# Designing a nanobody against phosphohistidine phosphatase SixA

The target, SixA from the TACK group: MRRLYIMQHGKAYPKEVDPDRKLTEEGIRETQAIARFLASKHVKISKIFHSGKTRARMTAEIIGEILNVKDIYEAEGLSPLDDPNIWARKVGEFDEDIMLVGHLPHLSKLVTVLLNVDREAVKIRYSGILCLLDEDGRWIIEWYVTPDLI

The starting nanobody, numbered sequentially along the chain: QVQLVESGGGVVQTGDSLMLSCTVSGHTSNIKYTGWFRQTPRKQREFVAAISVKYGVEIYGNSVKGRFTVSRDNAKNMVYLRMNSLKPEDTAVYFCAVLLSYLYDSRDPNYYDYWGQGTQVTVSS

Structure prediction before any mutation:
């Protein structure tokens, strides 16, 4: 069975404080903690895709280092206001477990499309990771972990 | 495989400023953080500050926050610690060190991979 991991970037500075909107120290720590938790559960991810925004790239790099994922790519369609149907279709092109690192509201809408529901089903937190399982052509929630639960 | 050399230590008076430099050489491509630690006799090394190499995220120990500034020049492989409003309790040997992995807490000296020999800072009352 194939798994899809959906992750929001870690806490980042507002643009007024840092035009590049890097992760805060807290955002880095929370991303490290969630990544170590996944590593301790032997979660395996083949590829990570991120939006290219600094906060998403930093998040993907931390996760990838800790989980030993070498294939980390910037991809179109993961920005905050992108059409969620782009990646809803594109995830079907992979026969391996992948992670998407992105933003709200896009990730919330993407999850809605993948679950085939009419409204928001998951409150996606900073550095939170949602695991979806492909069960006979349908995505279902297997688990959801956030930094404050570990 | 990584060598670190601190410079800029010395004797100063309370309220003075001082800038320390750390030159980092060797196989530097995997460095995630460069950190500053300090040690007095019979005490464990105390975290002072760190800066991430790629993104420049600055992290400060509580005792120095607002007084010290860490910065970097990646082109020269140098990291700086500017120490303002120095107090006698800042007297210590200051070390720079590098952390090669995001796995570990950048504040924890036990996980830093390579260390300089240190430079003495003495603050007179």
């Amino acid at each position: 069975m194939r798994r899809l991991y959906i992750m929001q970037h870690g806490k980042a500075y507002p643009k007024e404080v840092d035009p590049d909107r890097k992760l805060t120290e807290e955002g880095i720590r929370e991303t490290q903690a969630i990544a170590r938790f996944l590593a301790s559960k032997h979660v395996k991810i083949s590829k990570i895709f991120h939006s290219g925004k600094t906060r998403a790239r930093m998040t993907a790099e931390i996760i990838g280092e800790i989980l030993n994922v070498k294939d980390i790519y910037e991809a179109e369609g993961l920005s905050p206001l992108d059409d969620p149907n782009i990646w809803a279709r594109k995830v079907g092109e992979f026969d391996e477990d992948i992670m998407l690192v992105g933003h709200l509201p896009h990730l919330s809408k993407l999850v809605t499309v993948l679950l085939n529901v009419d409204r928001e089903a998951v409150k996606i937190r900073y550095s939170g990771i949602l695991c979806l399982l492909d069960e006979d052509g349908r995505w279902i929630i297997e688990w959801y972990v956030t930094p404050d639960l570990i | 495989q990584v060598q670190l050399v601190e410079s800029g230590g010395g004797v100063v008076q309370t309220g003075d400023s001082l800038m320390l430099s750390c030159t980092v050489s060797g196989h530097t491509s995997n460095i995630k953080y460069t950190g500053w630690f300090r040690q007095t006799p019979r005490k464990q090394r105390e975290f002072v500050a760190a800066i991430s190499v790629k993104y420049g995220v600055e992290i400060y120990g509580n005792s120095v926050k607002g007084r010290f500034t860490v910065s970097r020049d990646n082109a020269k492989n140098m990291v700086y610690l500017r120490m303002n409003s120095l107090k006698p309790e800042d007297t210590a040997v200051y070390f720079c060190a590098v952390l090669l992995s995001y796995l570990y807490d950048s504040r924890d000296p036990n996980y830093y991979d390579y260390w300089g020999q240190g430079t003495q800072v003495t603050v007179s009352s």

All structures here are modelled, so every effect on binding is a prediction, not a measurement.

## Y102W

Y102W, in the binder's CDR3, greatly increases predicted affinity. Tyrosine lies against target I62, E65 and I66, with a backbone hydrogen bond to target Q32. Tryptophan keeps these, reaches target I28 and adds a backbone bond to E65, which binder S101 now also hydrogen-bonds. The larger ring probably covers this isoleucine-rich patch more fully. This design becomes the template.

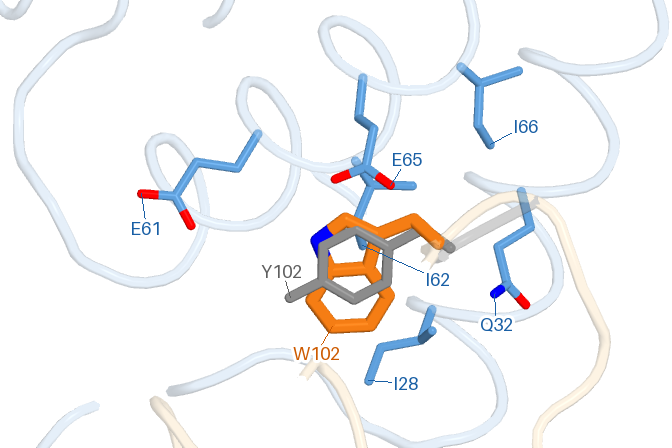
Y102W (old side chain gray, new orange) beside target I28, Q32, I62, E65 and I66 (blue). Here and below, any dashes link polar atoms that lie close in one sampled model; a bond that most other predictions lack is treated as absent in the text.

## Y33F and V57L

Together, Y33F and V57L are predicted to bind much worse. In CDR1, position 33 loses its faint touch on target I28. In CDR2, valine contacts target K22 and I28, but leucine keeps only K22. Binder W102 also loses target I66. Leucine may fit poorly, though the pairing leaves the cause open.

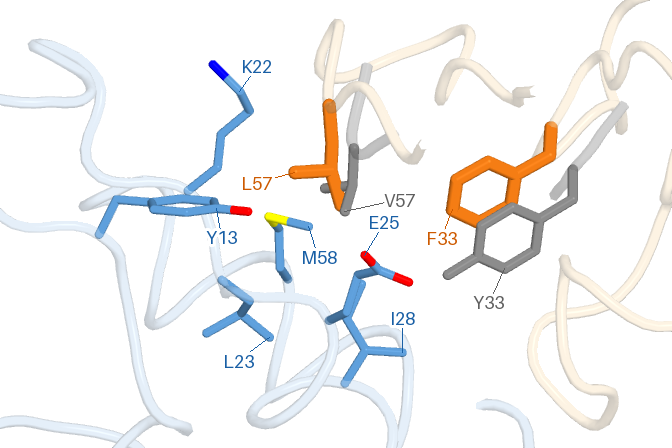
V57L and Y33F, with target K22, E25 and I28.

## K54S, V57D and W102Y

The calculation strongly disfavors K54S, V57D and W102Y combined, and finds no reliable binding arrangement. Serine cannot replace binder K54's salt bridge to target E61, aspartate brings charge to a contact with nonpolar target I28, and tyrosine undoes the earlier gain. Any of these could contribute.

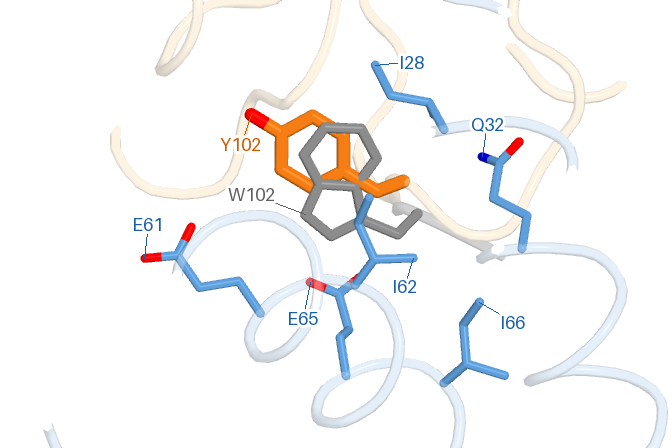
W102Y, laid onto the earlier design's pose, near target I28, I62, E65 and I66.

## Y55E and R107Y

Predicted affinity falls sharply with Y55E and R107Y, and the binder's placement becomes uncertain. In the template, CDR2's Y55 rests against target T54, M58 and E61 and hydrogen-bonds to E61, while CDR3's R107 forms a salt bridge with target E25. The changes remove that bridge and put a negative charge where E61 could repel it.

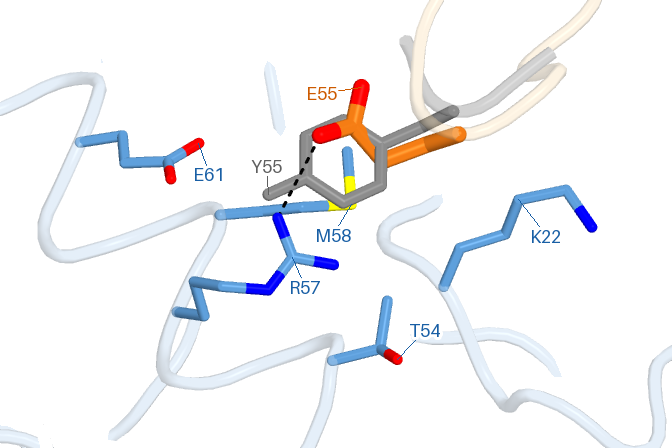
Y55E beside target T54, M58 and E61.

## L100K and W102Y

L100K with W102Y is predicted to be strongly deleterious. Like the leucine before it, binder K100 only grazes target E65, forming no salt bridge despite the opposite charges. Y102 gives up target I28, I66 and the backbone bond to E65, and binder S101's hydrogen bond disappears. Losing tryptophan could explain the result without any harm from lysine.

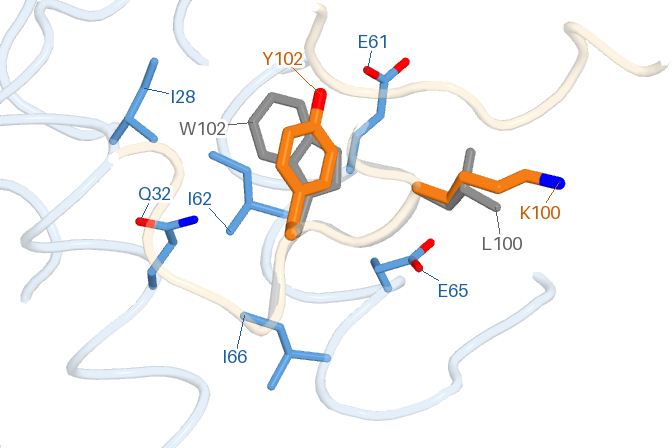
W102Y and L100K, with target I28, I62, E65 and I66.

## Y55L and Y104F

A design with Y55L and Y104F is predicted to bind far worse and has no dependable pose. Leucine lacks both the ring and the hydroxyl that Y55 offers target M58 and E61. Binder Y104 bonds to target Q32 through its backbone, which phenylalanine could in principle preserve, so Y55L is the likelier culprit.

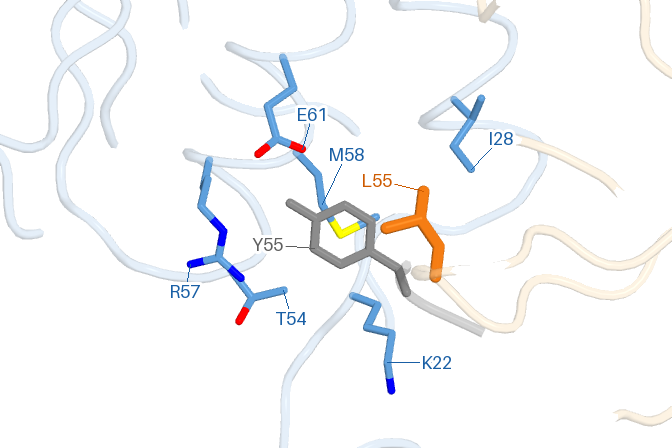
Y55L near target T54, M58 and E61.

## Y33F and L103W

Y33F paired with L103W is predicted to be beneficial. F33 brushes target I28 just as tyrosine does. In CDR3, W103 retains leucine's backbone hydrogen bond to target R36 and its contacts with R36 and I66, and extends to target A39. The added surface may help, but neither change is isolated. Both enter the template, which suggests V57L was the larger problem in the earlier pairing with Y33F.

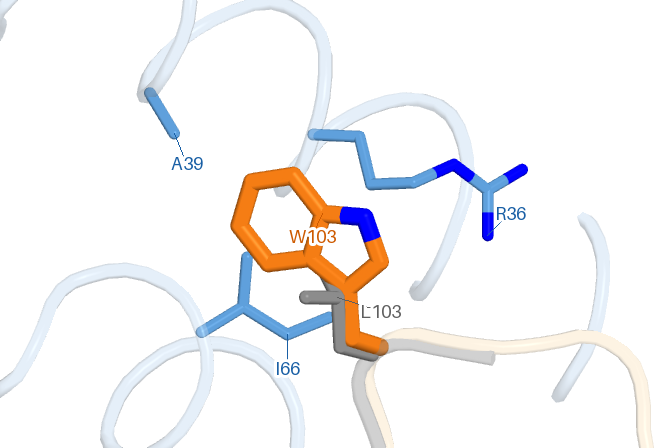
L103W beside target R36, A39 and I66.

## S52V, W103L and Y111E

Predicted affinity increases with S52V, W103L and Y111E. In CDR2, V52 lightly touches target I28, where serine makes no lasting contact. L103 gives up target A39 but keeps R36 and I66. Binder position 111 has no stable contact before or after, and W102 loses target I28. These contacts do not readily explain the gain, though they show that reaching A39 is dispensable. All three changes carry into the template.

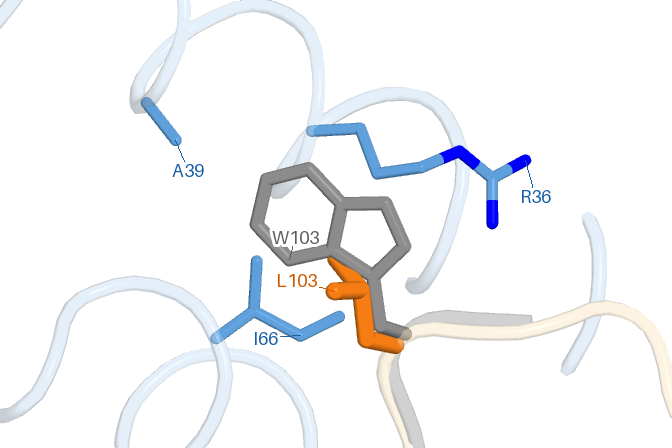
W103L with target R36, A39 and I66.

## V52I and Y55W

V52I plus Y55W is heavily disfavored by the calculation. I52 sits more firmly against target I28 than valine does. W55 still contacts target M58 and E61, but loses T54 and the hydrogen bond to E61, and binder S101 loses its bond to target E65. A ring alone may not suffice at 55, although crowding by isoleucine could also matter.

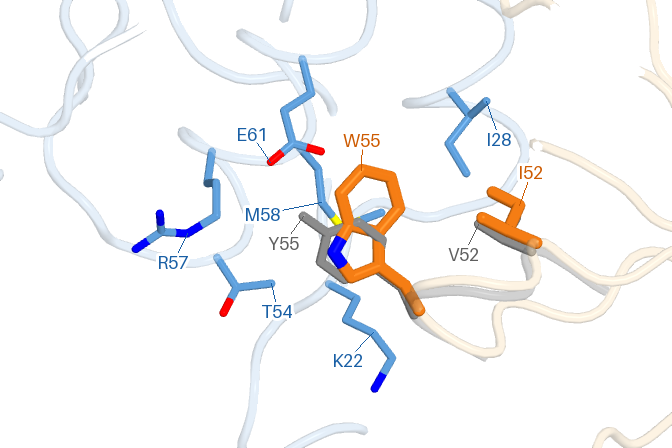
Y55W and V52I, with target I28, T54, M58 and E61.

## W102R

W102R alone causes a large drop in predicted affinity, leaving no convincing model of the complex. Arginine might seem a good partner for target E65, but the template's tryptophan also covers target I62 and I66. A flexible, charged side chain is probably a poor cover for those hydrocarbon surfaces.

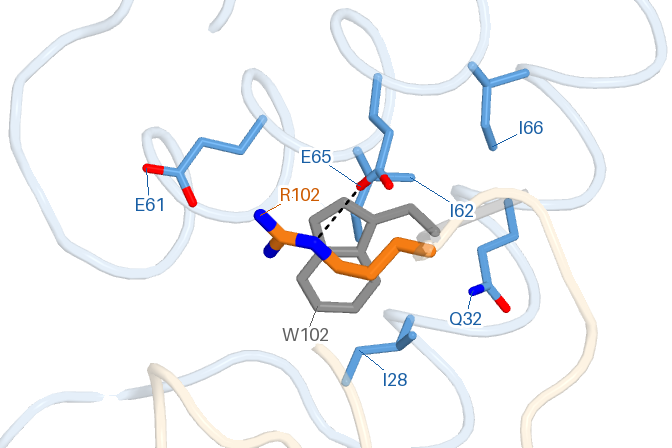
W102R near target I62, E65 and I66.

## F33M and Y55E

With F33M and Y55E, the nanobody is predicted to bind much worse, and its position is unresolved. Binder F33 only skims target Q32 in this template, so it has little direct contact to lose. Suspicion falls more on glutamate, which again replaces a hydrogen-bond donor to target E61 with a like charge.

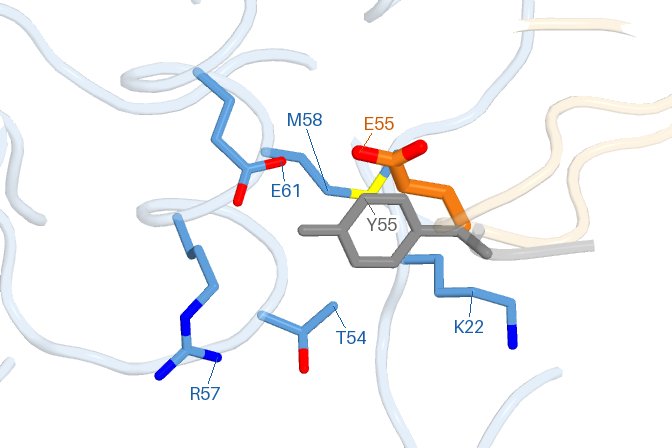
Y55E, laid onto the earlier design's pose, near target T54, M58 and E61.

## K32R and Y55V

The combination of K32R and Y55V is predicted to be highly deleterious. In CDR1, arginine preserves lysine's salt bridge with target E65. V55 touches target K22 and M58 but loses T54 and E61, including the hydrogen bond. Binder W102 regains target I28, apparently too little to compensate.

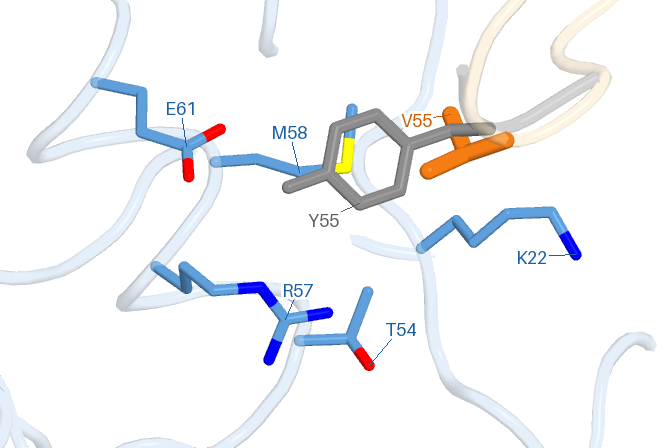
Y55V beside target K22, T54, M58 and E61.

## W102S

Predicted affinity decreases steeply with W102S, and no trustworthy pose emerges. Serine has the backbone atoms that tryptophan uses to bond with target Q32 and E65, but almost nothing to lay against I62 and I66. The large ring probably holds the loop where those backbone bonds can form.

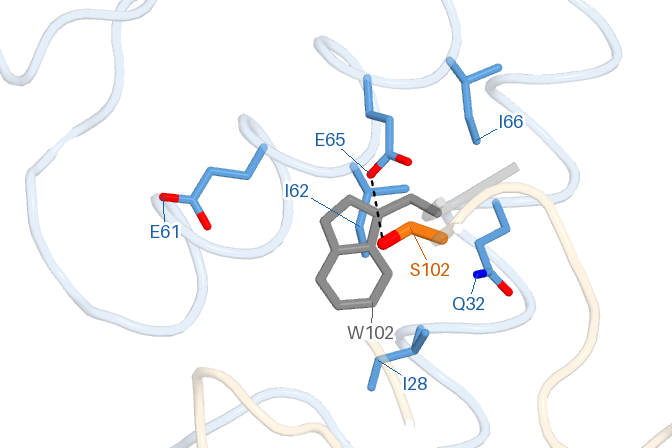
W102S with target Q32, I62, E65 and I66.

## F33Y, Y55S and L103V

F33Y, Y55S and L103V are strongly disfavored as a set, and the model cannot place the binder with confidence. Y33 restores a starting residue, and valine shortens the side chain facing target R36 and I66. Serine keeps a hydroxyl at 55, but likely lacks the reach to cover target M58 and bond to E61. Their separate effects are unknown.

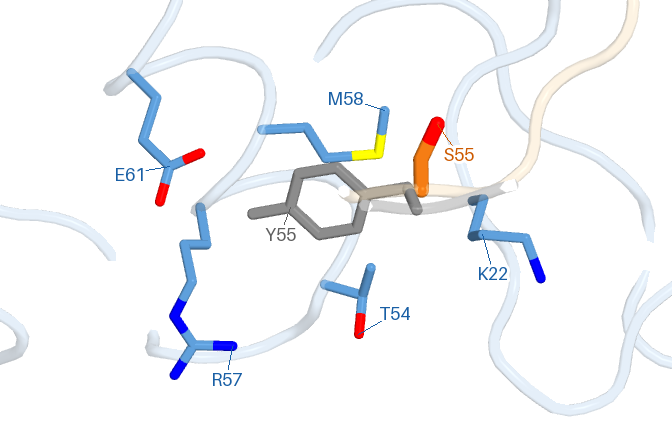
Y55S, laid onto the earlier design's pose, near target T54, M58 and E61.

## L103Y

L103Y is predicted to be roughly neutral. Tyrosine reproduces leucine's backbone hydrogen bond to target R36 and its contacts with R36 and I66. This site seems to accept several bulky side chains without rewarding the extra ring. The template keeps leucine.

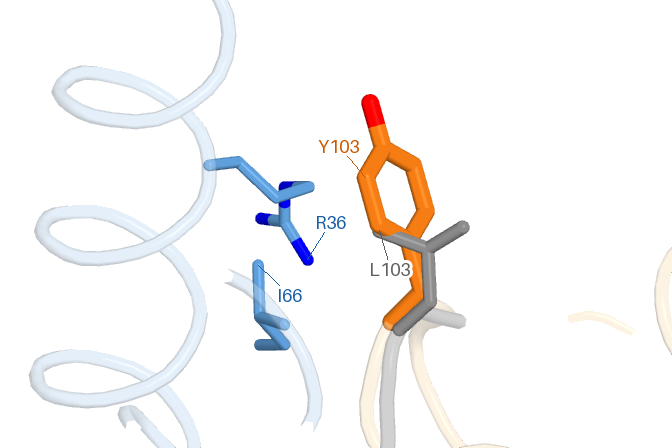
L103Y beside target R36 and I66.

## Y55N

On its own, Y55N is predicted to bind far worse, with no well-defined pose. Asparagine can donate a hydrogen bond, but it is much shorter than tyrosine and has no broad face for target T54 and M58. Polarity alone appears insufficient here.

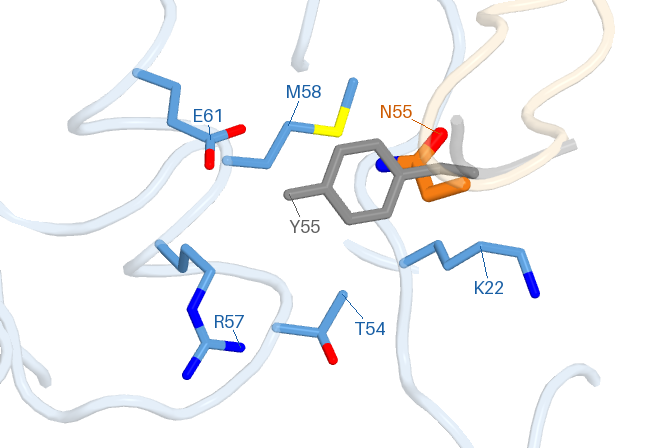
Y55N near target T54, M58 and E61.

## Y55V

Y55V by itself lowers predicted affinity greatly. As before, valine contacts target K22 and M58 while losing T54 and E61, so the earlier drop does not require K32R. A small hydrophobic group seems no substitute for tyrosine's combination of ring and hydroxyl.

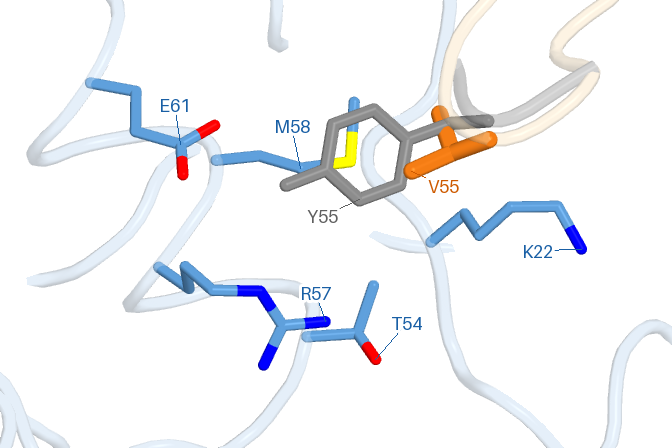
Y55V with target K22, T54, M58 and E61.

## The final design

The best design is the template carrying Y33F, S52V, Y102W and Y111E. It has a confidently modelled interface and is predicted to bind far better than the starting nanobody.

Its sequence: QVQLVESGGGVVQTGDSLMLSCTVSGHTSNIKFTGWFRQTPRKQREFVAAIVVKYGVEIYGNSVKGRFTVSRDNAKNMVYLRMNSLKPEDTAVYFCAVLLSWLYDSRDPNEYDYWGQGTQVTVSS

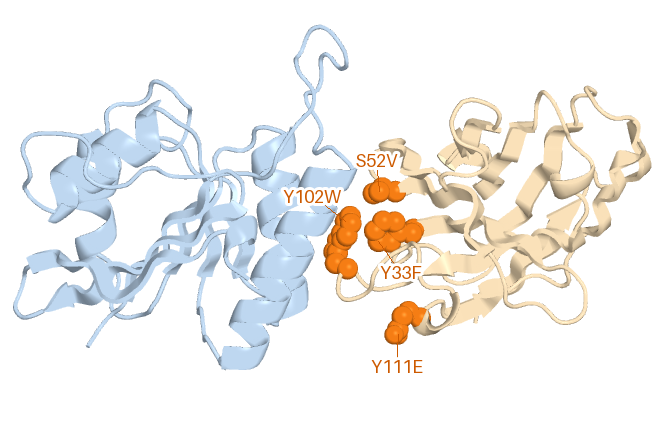
The final complex, with the target pale blue, the binder pale orange and side chains that differ from the start as orange spheres.

## What this target wants from a binder

The predictions favor two aromatic anchors on the target's helices. At binder position 102, tryptophan covers target I62, E65 and I66 and makes backbone bonds to Q32 and E65. Tyrosine is predicted to be much weaker, and arginine and serine are best avoided. At binder position 55, tyrosine lies against target T54 and M58 and hydrogen-bonds to E61. Every design replacing it is disfavored, though only asparagine and valine are tested alone.

Around these anchors, the favored design meets target glutamates with positive side chains: binder K32 with E65, K54 with E61 and R107 with E25. Binder S101 hydrogen-bonds to target E65, Y104's backbone bonds to target Q32, V57 contacts target K22 and I28, and I59 rests against target E25. These are sensible to retain, though none is tested in isolation. Binder position 103 is more permissive, accepting leucine or tyrosine against target R36 and I66.

Above all, the predictions favor keeping W102 and Y55 intact, and caution against trading either ring for a small or charged side chain.